Mutating a minibinder against a DUF3572 domain-containing protein

The target is a DUF3572 domain-containing protein from unclassified Bosea.

Target sequence: MTERVVVRVVSAGQVDAAERLAITALGWISADIDRIGGFIDRTGIRADRIRQAAGSRDFLLGVLEHVMSDEEWLLMPFCAVSKASPREVCEARDVLASPYRIKHGSAENLVPKILPRRGFS

Starting binder: HKKKKKKKKKKAEFILAIIDLIEYVRELMIRYGLISPEEAAKFAEIREKLAKILKKILEEAENQ

Backbone model:
């Protein structure tokens, strides 16, 4: 399969909001032993890899994907407590999943993103 | 009884991983300004519960 160059134009604010929502979801999961257990079981993350993976964009993407994987037990309850809509969760997932370029006044130089970038801190 | 001790050791490692995750999540939420006193108390409560479970598992493994 040939690699397709897809560049999504997003603002720095959109990236920050997506990461904040993912961290809020992770906090919600981590505040309940059953939700933590379900997260680890579904993602298959190994105990010795949690510190390496946590905080990365790929990890935060996985958190949102986990929440979206179960509408009844995860997505709808999370949306109820966070005041986010299911659409907002989906959009945050899309922002974290896609290569993107920060919007600015001279956006004529779109460059494809070849490798995942580590970490928003 | 090696099988039983090995199974308890794996359970203890799993619980340690969860405790590490909770601590990291707490640090992230603090950094992003997303934590309230109530949420901080919840993380402390869960961490304490997990620490007690871990202690019990390790004590049972020593008594084998």
């Amino acid at each position: 399969m040939t690699e397709r160059v897809v560049v999504r134009v997003v603002s720095a604010g959109q990236v920050d909001a997506a990461e904040r929502l993912a961290i809020t979801a992770l906090g919600w999961i981590s505040a309940d032993i059953d939700r933590i257990g379900g997260f680890i079981d579904r993602t298959g993350i190994r105990a010795d890899r949690i510190r390496q993976a946590a905080g990365s964009r790929d990890f935060l993407l996985g958190v949102l994907e986990h929440v979206m994987s179960d509408e009844e037990w995860l997505l709808m309850p999370f949306c109820a407590v966070s005041k986010a809509s299911p659409r907002e969760v989906c959009e945050a997932r899309d922002v974290l999943a896609s290569p993107y370029r920060i919007k600015h006044g001279s956006a004529e130089n779109l460059v494809p993103k070849i490798l995942p970038r580590r970490g928003f801190s | 009884h090696k099988k039983k001790k090995k199974k308890k050791k794996k359970k203890a490692e799993f619980i340690l991983a969860i405790i590490d995750l909770i601590e990291y999540v707490r640090e992230l939420m603090i950094r992003y300004g997303l934590i309230s006193p109530e949420e901080a108390a919840k993380f402390a409560e869960i961490r304490e519960k997990l620490a007690k479970i871990l202690k019990k598992i390790l004590e049972e493994a020593e008594n084998q």

All structures and outcomes here are computed predictions, and none has experimental confirmation.

Trial 1. F14H+V25F changes the binder's first helix, where Phe14 rests on target Ile40 and Val25 on target Leu26 and Ser30. Carrying both mutations, the binder is predicted to interact far more weakly than the starting design. It cannot be placed reliably on the target. Phenylalanine may be too bulky for position 25, but the pair does not separate the two effects.

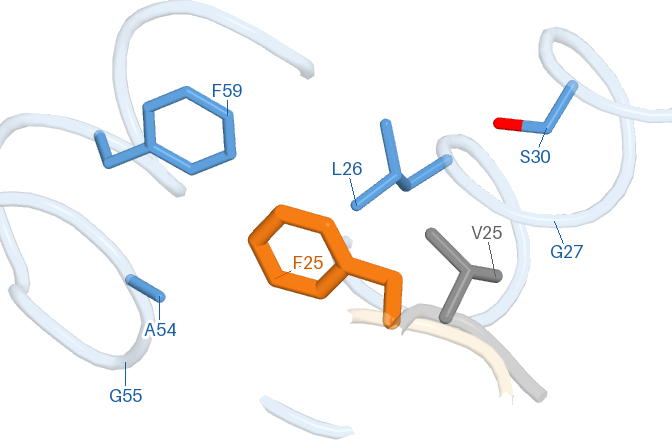
V25F near target Leu26, Gly27 and Ser30, with the old side chain gray, the new one orange and target residues blue. Only one of the repeated predictions is pictured each time, with dashes for its possible hydrogen bonds; a bond that most other predictions lack is treated as absent in the text.

Trial 2. I18M+I22Y replaces two first-helix isoleucines that meet target Ile36, with Ile18 also reaching target Ile40. This variant is expected to bind less tightly than the starting design. Its position on the target is uncertain, so a disrupted fit among the isoleucines is only a guess.

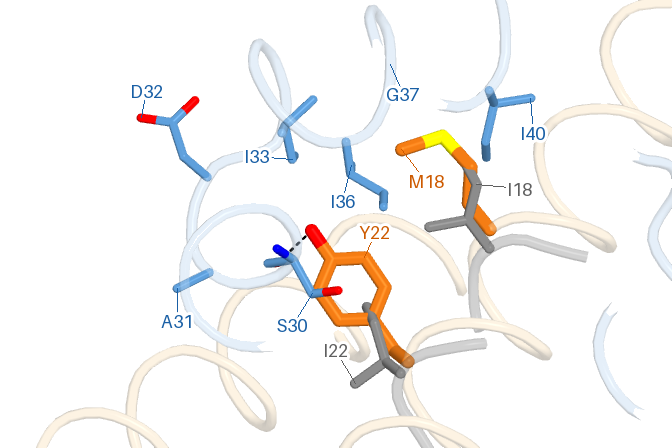
I18M+I22Y near target Ser30, Ile36 and Ile40.

Trial 3. V25T adds a hydroxyl where binder Val25 touches target Leu26 and Ser30. I'd call it a winner for predicted binding, and it becomes the current lead. Thr25 keeps both contacts and hydrogen-bonds to Ser30. Threonine is shaped much like valine, so it probably satisfies the serine without disturbing the fit.

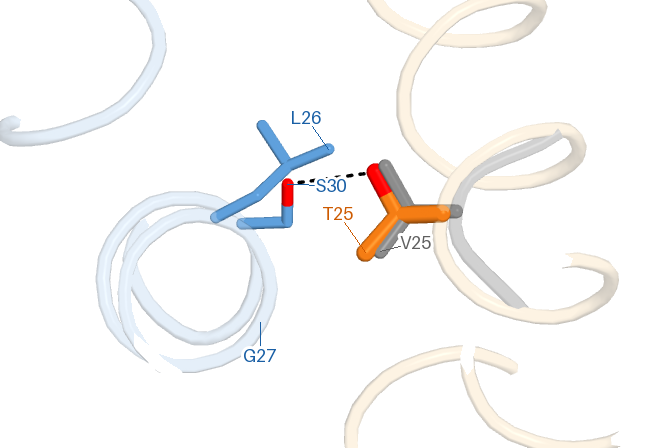
V25T beside target Leu26, Gly27 and Ser30.

Trial 4. D20I replaces the first-helix aspartate that forms a salt bridge with target Arg51. The predicted effect on binding is favorable, and the mutation joins V25T in the current lead. Ile20 lies against target Ala47 and Ile50. Covering this nonpolar patch seems to be worth more than the charge pair.

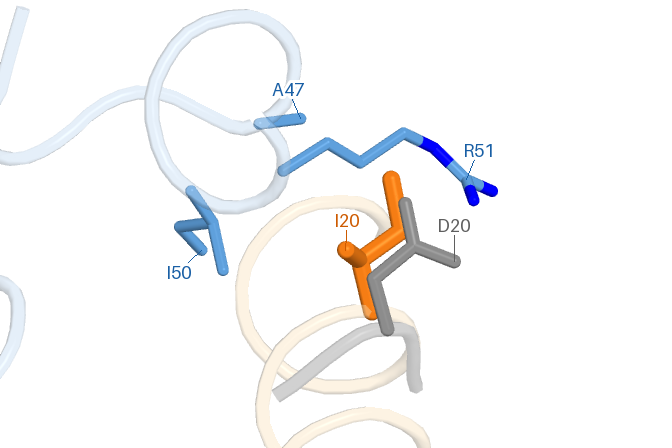
D20I with target Ala47, Ile50 and Arg51.

Trial 5. I46T alters the binder's second helix, where Ile46 touches target Ala31 and Asp32. The modelled interaction keeps about the strength of the current lead, which is retained. Thr46 has no lasting contact with the target, suggesting that the isoleucine contributes little.

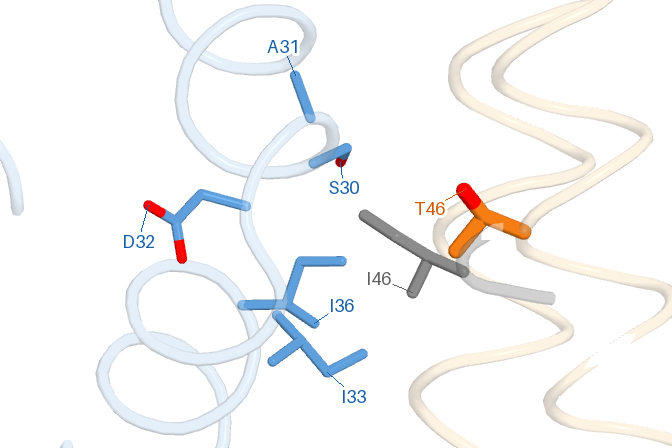
I46T near target Ala31, Asp32 and Ile33.

Trial 6. F14H changes the binder ring that lies on target Gly37, Ile40 and Asp41. Carrying it, the binder forms a predicted interaction that roughly matches the current lead's, and it is not adopted. His14 keeps Ile40 and hydrogen-bonds to Asp41, while binder Ile20 loses target Ala47. The new bond may offset the lost packing. This tolerance casts suspicion on V25F in trial 1, although the background differs.

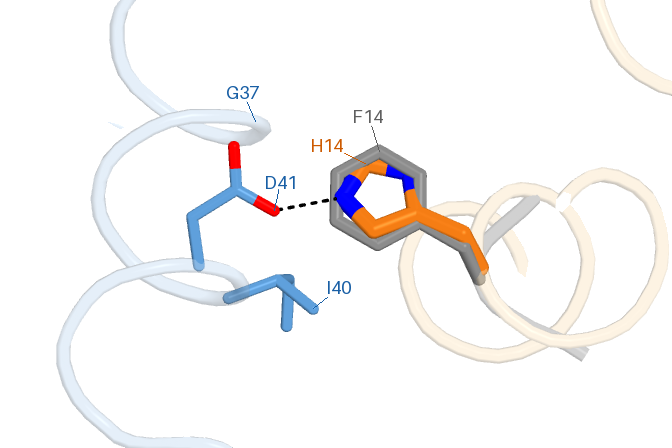
F14H with target Gly37, Ile40 and Asp41.

Trial 7. F14K+F43M replaces the same Phe14, along with second-helix Phe43, which covers target Gly27, Ser30 and Ala31. The variant is predicted to bind more tightly and becomes the current lead. Lys14 still lies along Gly37 and Ile40 and forms a salt bridge with Asp41, while Met43 touches only Ser30. Binder Tyr32 and Glu39 gain contacts with target Glu19 and Ala31, respectively. Lysine plausibly suits the site because its stem is nonpolar and its tip positive, but neither mutation can be credited separately.

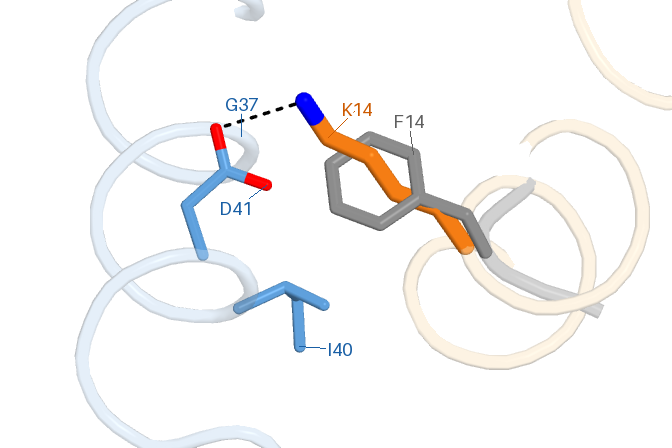
F14K with target Gly37, Ile40 and Asp41.

Trial 8. K49Q removes a charge from a second-helix position with no persistent target contact. I'd call it neutral for predicted binding, and the current lead stands. Gln49 is also out of contact, which likely explains the result. Binder Met29 slips off target Ile23 at no apparent cost.

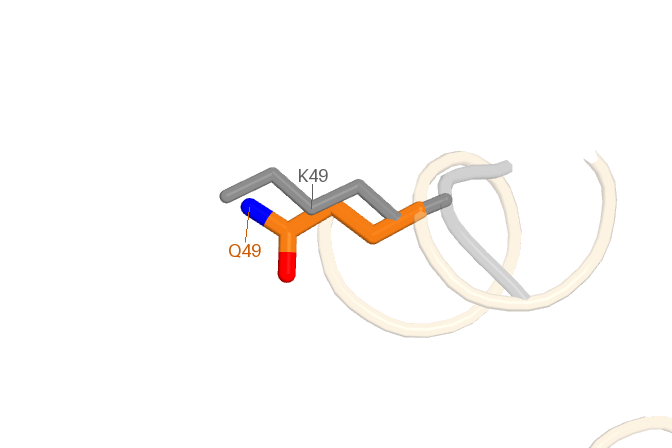
K49Q, with no target residue close enough to draw.

Trial 9. A17K lengthens a first-helix alanine that only grazes target Ile40, Ile45, Arg46, Ala47 and Ile50. The computed effect on binding is unfavorable, so it is dropped. Lys17 presses against Ile40, Arg46 and Ala47 and hydrogen-bonds to the Ile45 backbone. However, binder Leu16, Ile20 and Tyr32 lose their packing with target Ala47, Arg51 and Glu19, respectively. The longer side chain may be nudging the helix out of place.

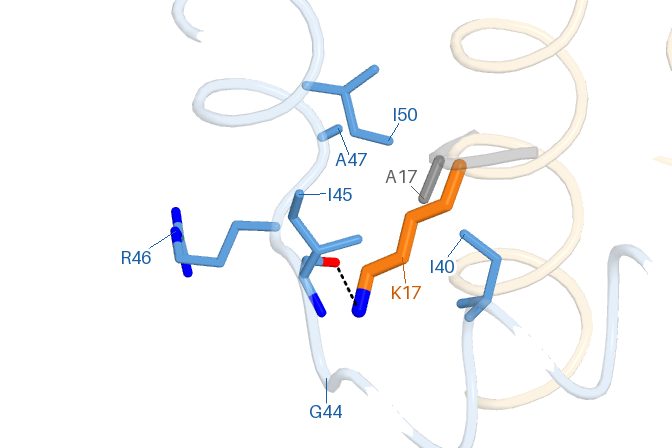
A17K among target Ile40, Ile45, Arg46 and Ala47.

Trial 10. Y32E replaces a first-helix tyrosine that touches target Glu19, Arg20 and Ile23, hydrogen-bonding to Glu19 and, through the backbone, to Arg20. The predicted interaction holds about level with the current lead, which stays. Glu32 keeps the backbone bond and Ile23 and forms a salt bridge with Arg20, but sits near the like charge of target Asp16. Binder Tyr24 loses target Ile50, and binder Met29 loses Ile23. The gains and losses probably cancel.

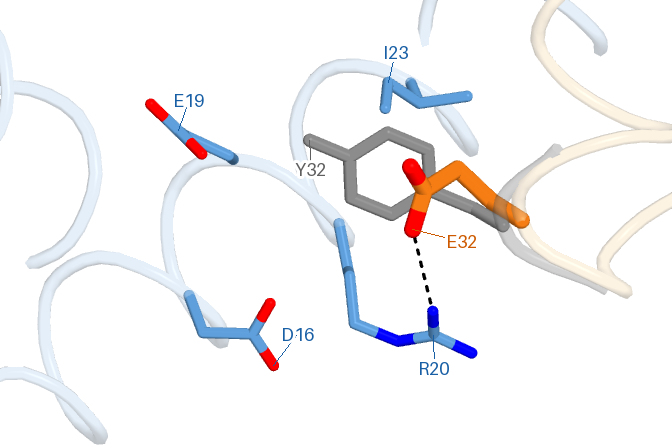
Y32E with target Asp16, Glu19, Arg20 and Ile23.

Trial 11. K14H+Y32E combines that tyrosine substitution with replacement of the lysine paired with target Asp41. Carrying both, the binder is predicted to interact more weakly than the current lead, and the pair is set aside. Glu32 behaves as before, and His14 makes a hydrogen bond to Asp41 in place of the salt bridge. New contacts from binder Glu13 to target Arg46 and binder Met43 to target Gly27 do not compensate. Since Y32E alone is neutral, losing Lys14 is the likelier cause, though the mutations may interact.

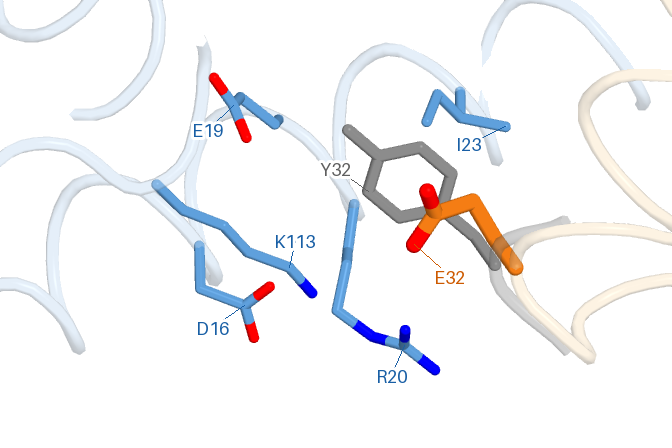
Y32E with target Asp16, Glu19, Arg20, Ile23 and Lys113.

Trial 12. L50A shortens a second-helix leucine that touches target Ile33. The variant is expected to bind about as tightly as the current lead and is not kept. Ala50 no longer reaches the target, so this contact appears dispensable.

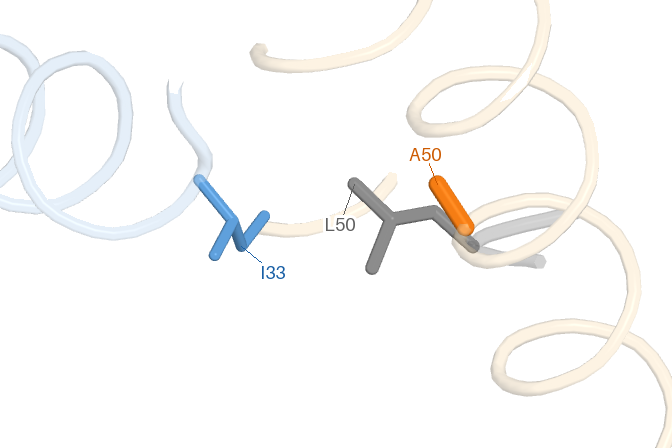
L50A near target Ile33.

Trial 13. Y32N puts a small amide in place of the binder ring that meets target Glu19, Arg20 and Ile23. I'd call it neutral for predicted binding, leaving the current lead unchanged. Asn32 gives up Glu19, and binder Met29 again loses Ile23. Tyrosine, glutamate and asparagine all keep the backbone bond to Arg20 and touch Ile23, which may be all this position needs.

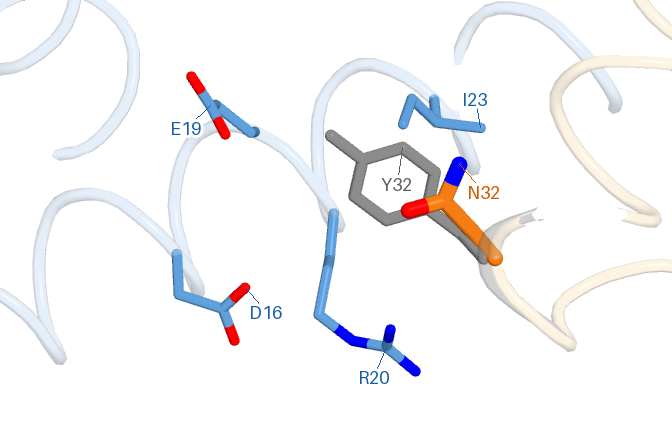
Y32N with target Glu19, Arg20 and Ile23.

Trial 14. A17Y places a ring where binder Ala17 lightly brushes target Ile40, Ile50 and the Ile45 to Ala47 stretch. The predicted effect on binding is strongly unfavorable, and alanine stays. Tyr17 contacts all these residues and hydrogen-bonds to the Ile45 backbone, while binder Ile18 and Leu21 pick up Ile40. Yet the same neighboring contacts vanish as with A17K, suggesting that bulk here unseats the helix, whatever its charge.

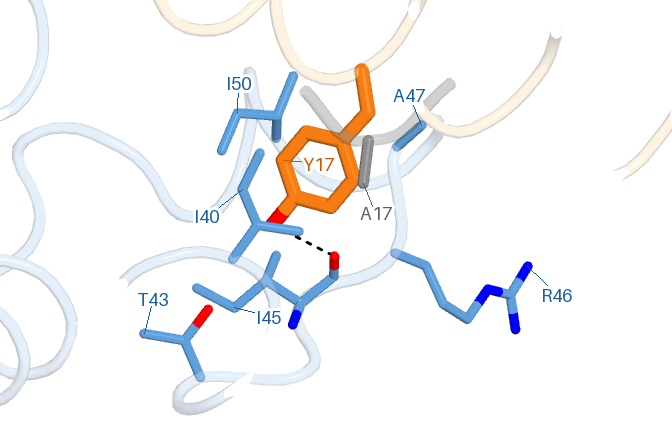
A17Y among target Ile40, Ile45, Arg46, Ala47 and Ile50.

Trial 15. L16I+L21Y changes two first-helix leucines. Leu16 touches target Ala47, and Leu21 nests among target Leu26, Ile36, Phe39, Ile50 and Phe59. The modelled interaction loses a great deal of strength against the current lead, and the pair is discarded. No dependable binding position emerges. A larger, more polar tyrosine may not fit the hydrophobic pocket, though L16I could also contribute.

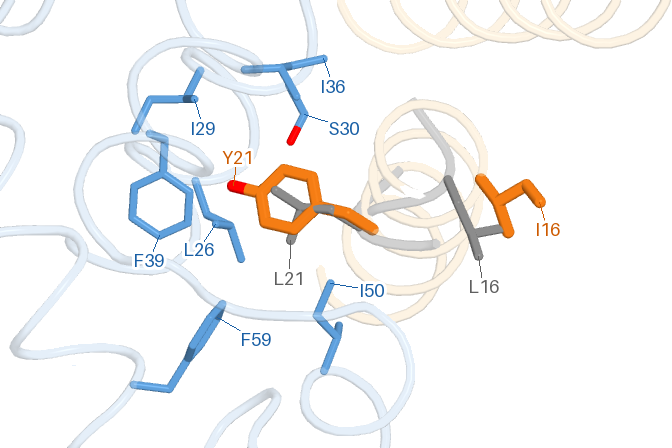
L16I+L21Y near target Leu26, Ile36, Phe39, Ile50 and Phe59.

Trial 16. I22Y enlarges the binder isoleucine resting on target Ile36. Carrying it, the binder is predicted to interact far more weakly than the current lead, so it is dropped. Tyr22 meets target Ser30 instead, binder Met29 loses target Ile23, and binder Glu39 and Lys42 lose target Ala31. The ring probably disturbs how both helices sit, which could also account for trial 2.

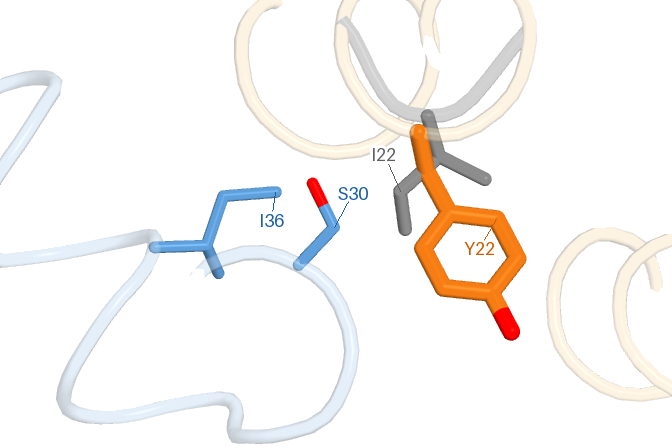
I22Y with target Ser30 and Ile36.

The best design overall is the lead from trial 7, carrying F14K+D20I+V25T+F43M. It is predicted to bind far better than the start, with a confidently modelled interface.

Final binder: HKKKKKKKKKKAEKILAIIILIEYTRELMIRYGLISPEEAAKMAEIREKLAKILKKILEEAENQ

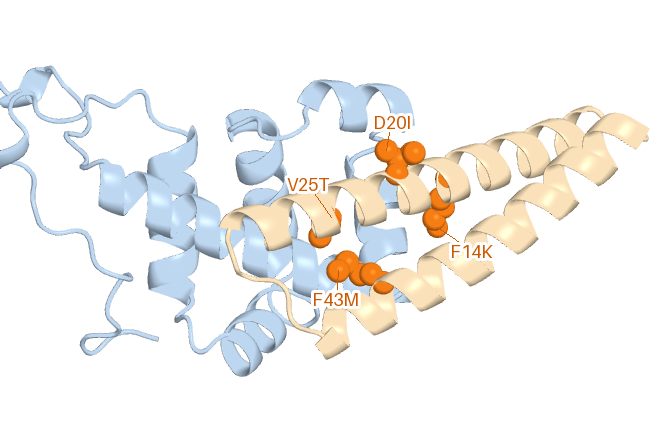
The final complex, with the target pale blue, the binder pale orange and side chains that differ from the start as orange spheres.

The predictions favor a binder whose first helix lays closely fitting nonpolar side chains along the target: Ile20 on target Ala47 and Ile50, Leu21 in the pocket around target Phe39 and Phe59, and Ile18 and Ile22 on target Ile36. Binder Tyr24, never varied, adds packing and a hydrogen bond to the target Gly55 backbone. Polar groups are favored where they keep the fit and find a partner, as with binder Thr25 at target Ser30 and probably binder Lys14 at target Asp41, which arrived together with Met43. Binder positions 32, 46, 49 and 50 tolerate the single changes tried. The predictions favor keeping position 17 small and avoiding a bulky ring at 22 and, less certainly, at 21 and 25.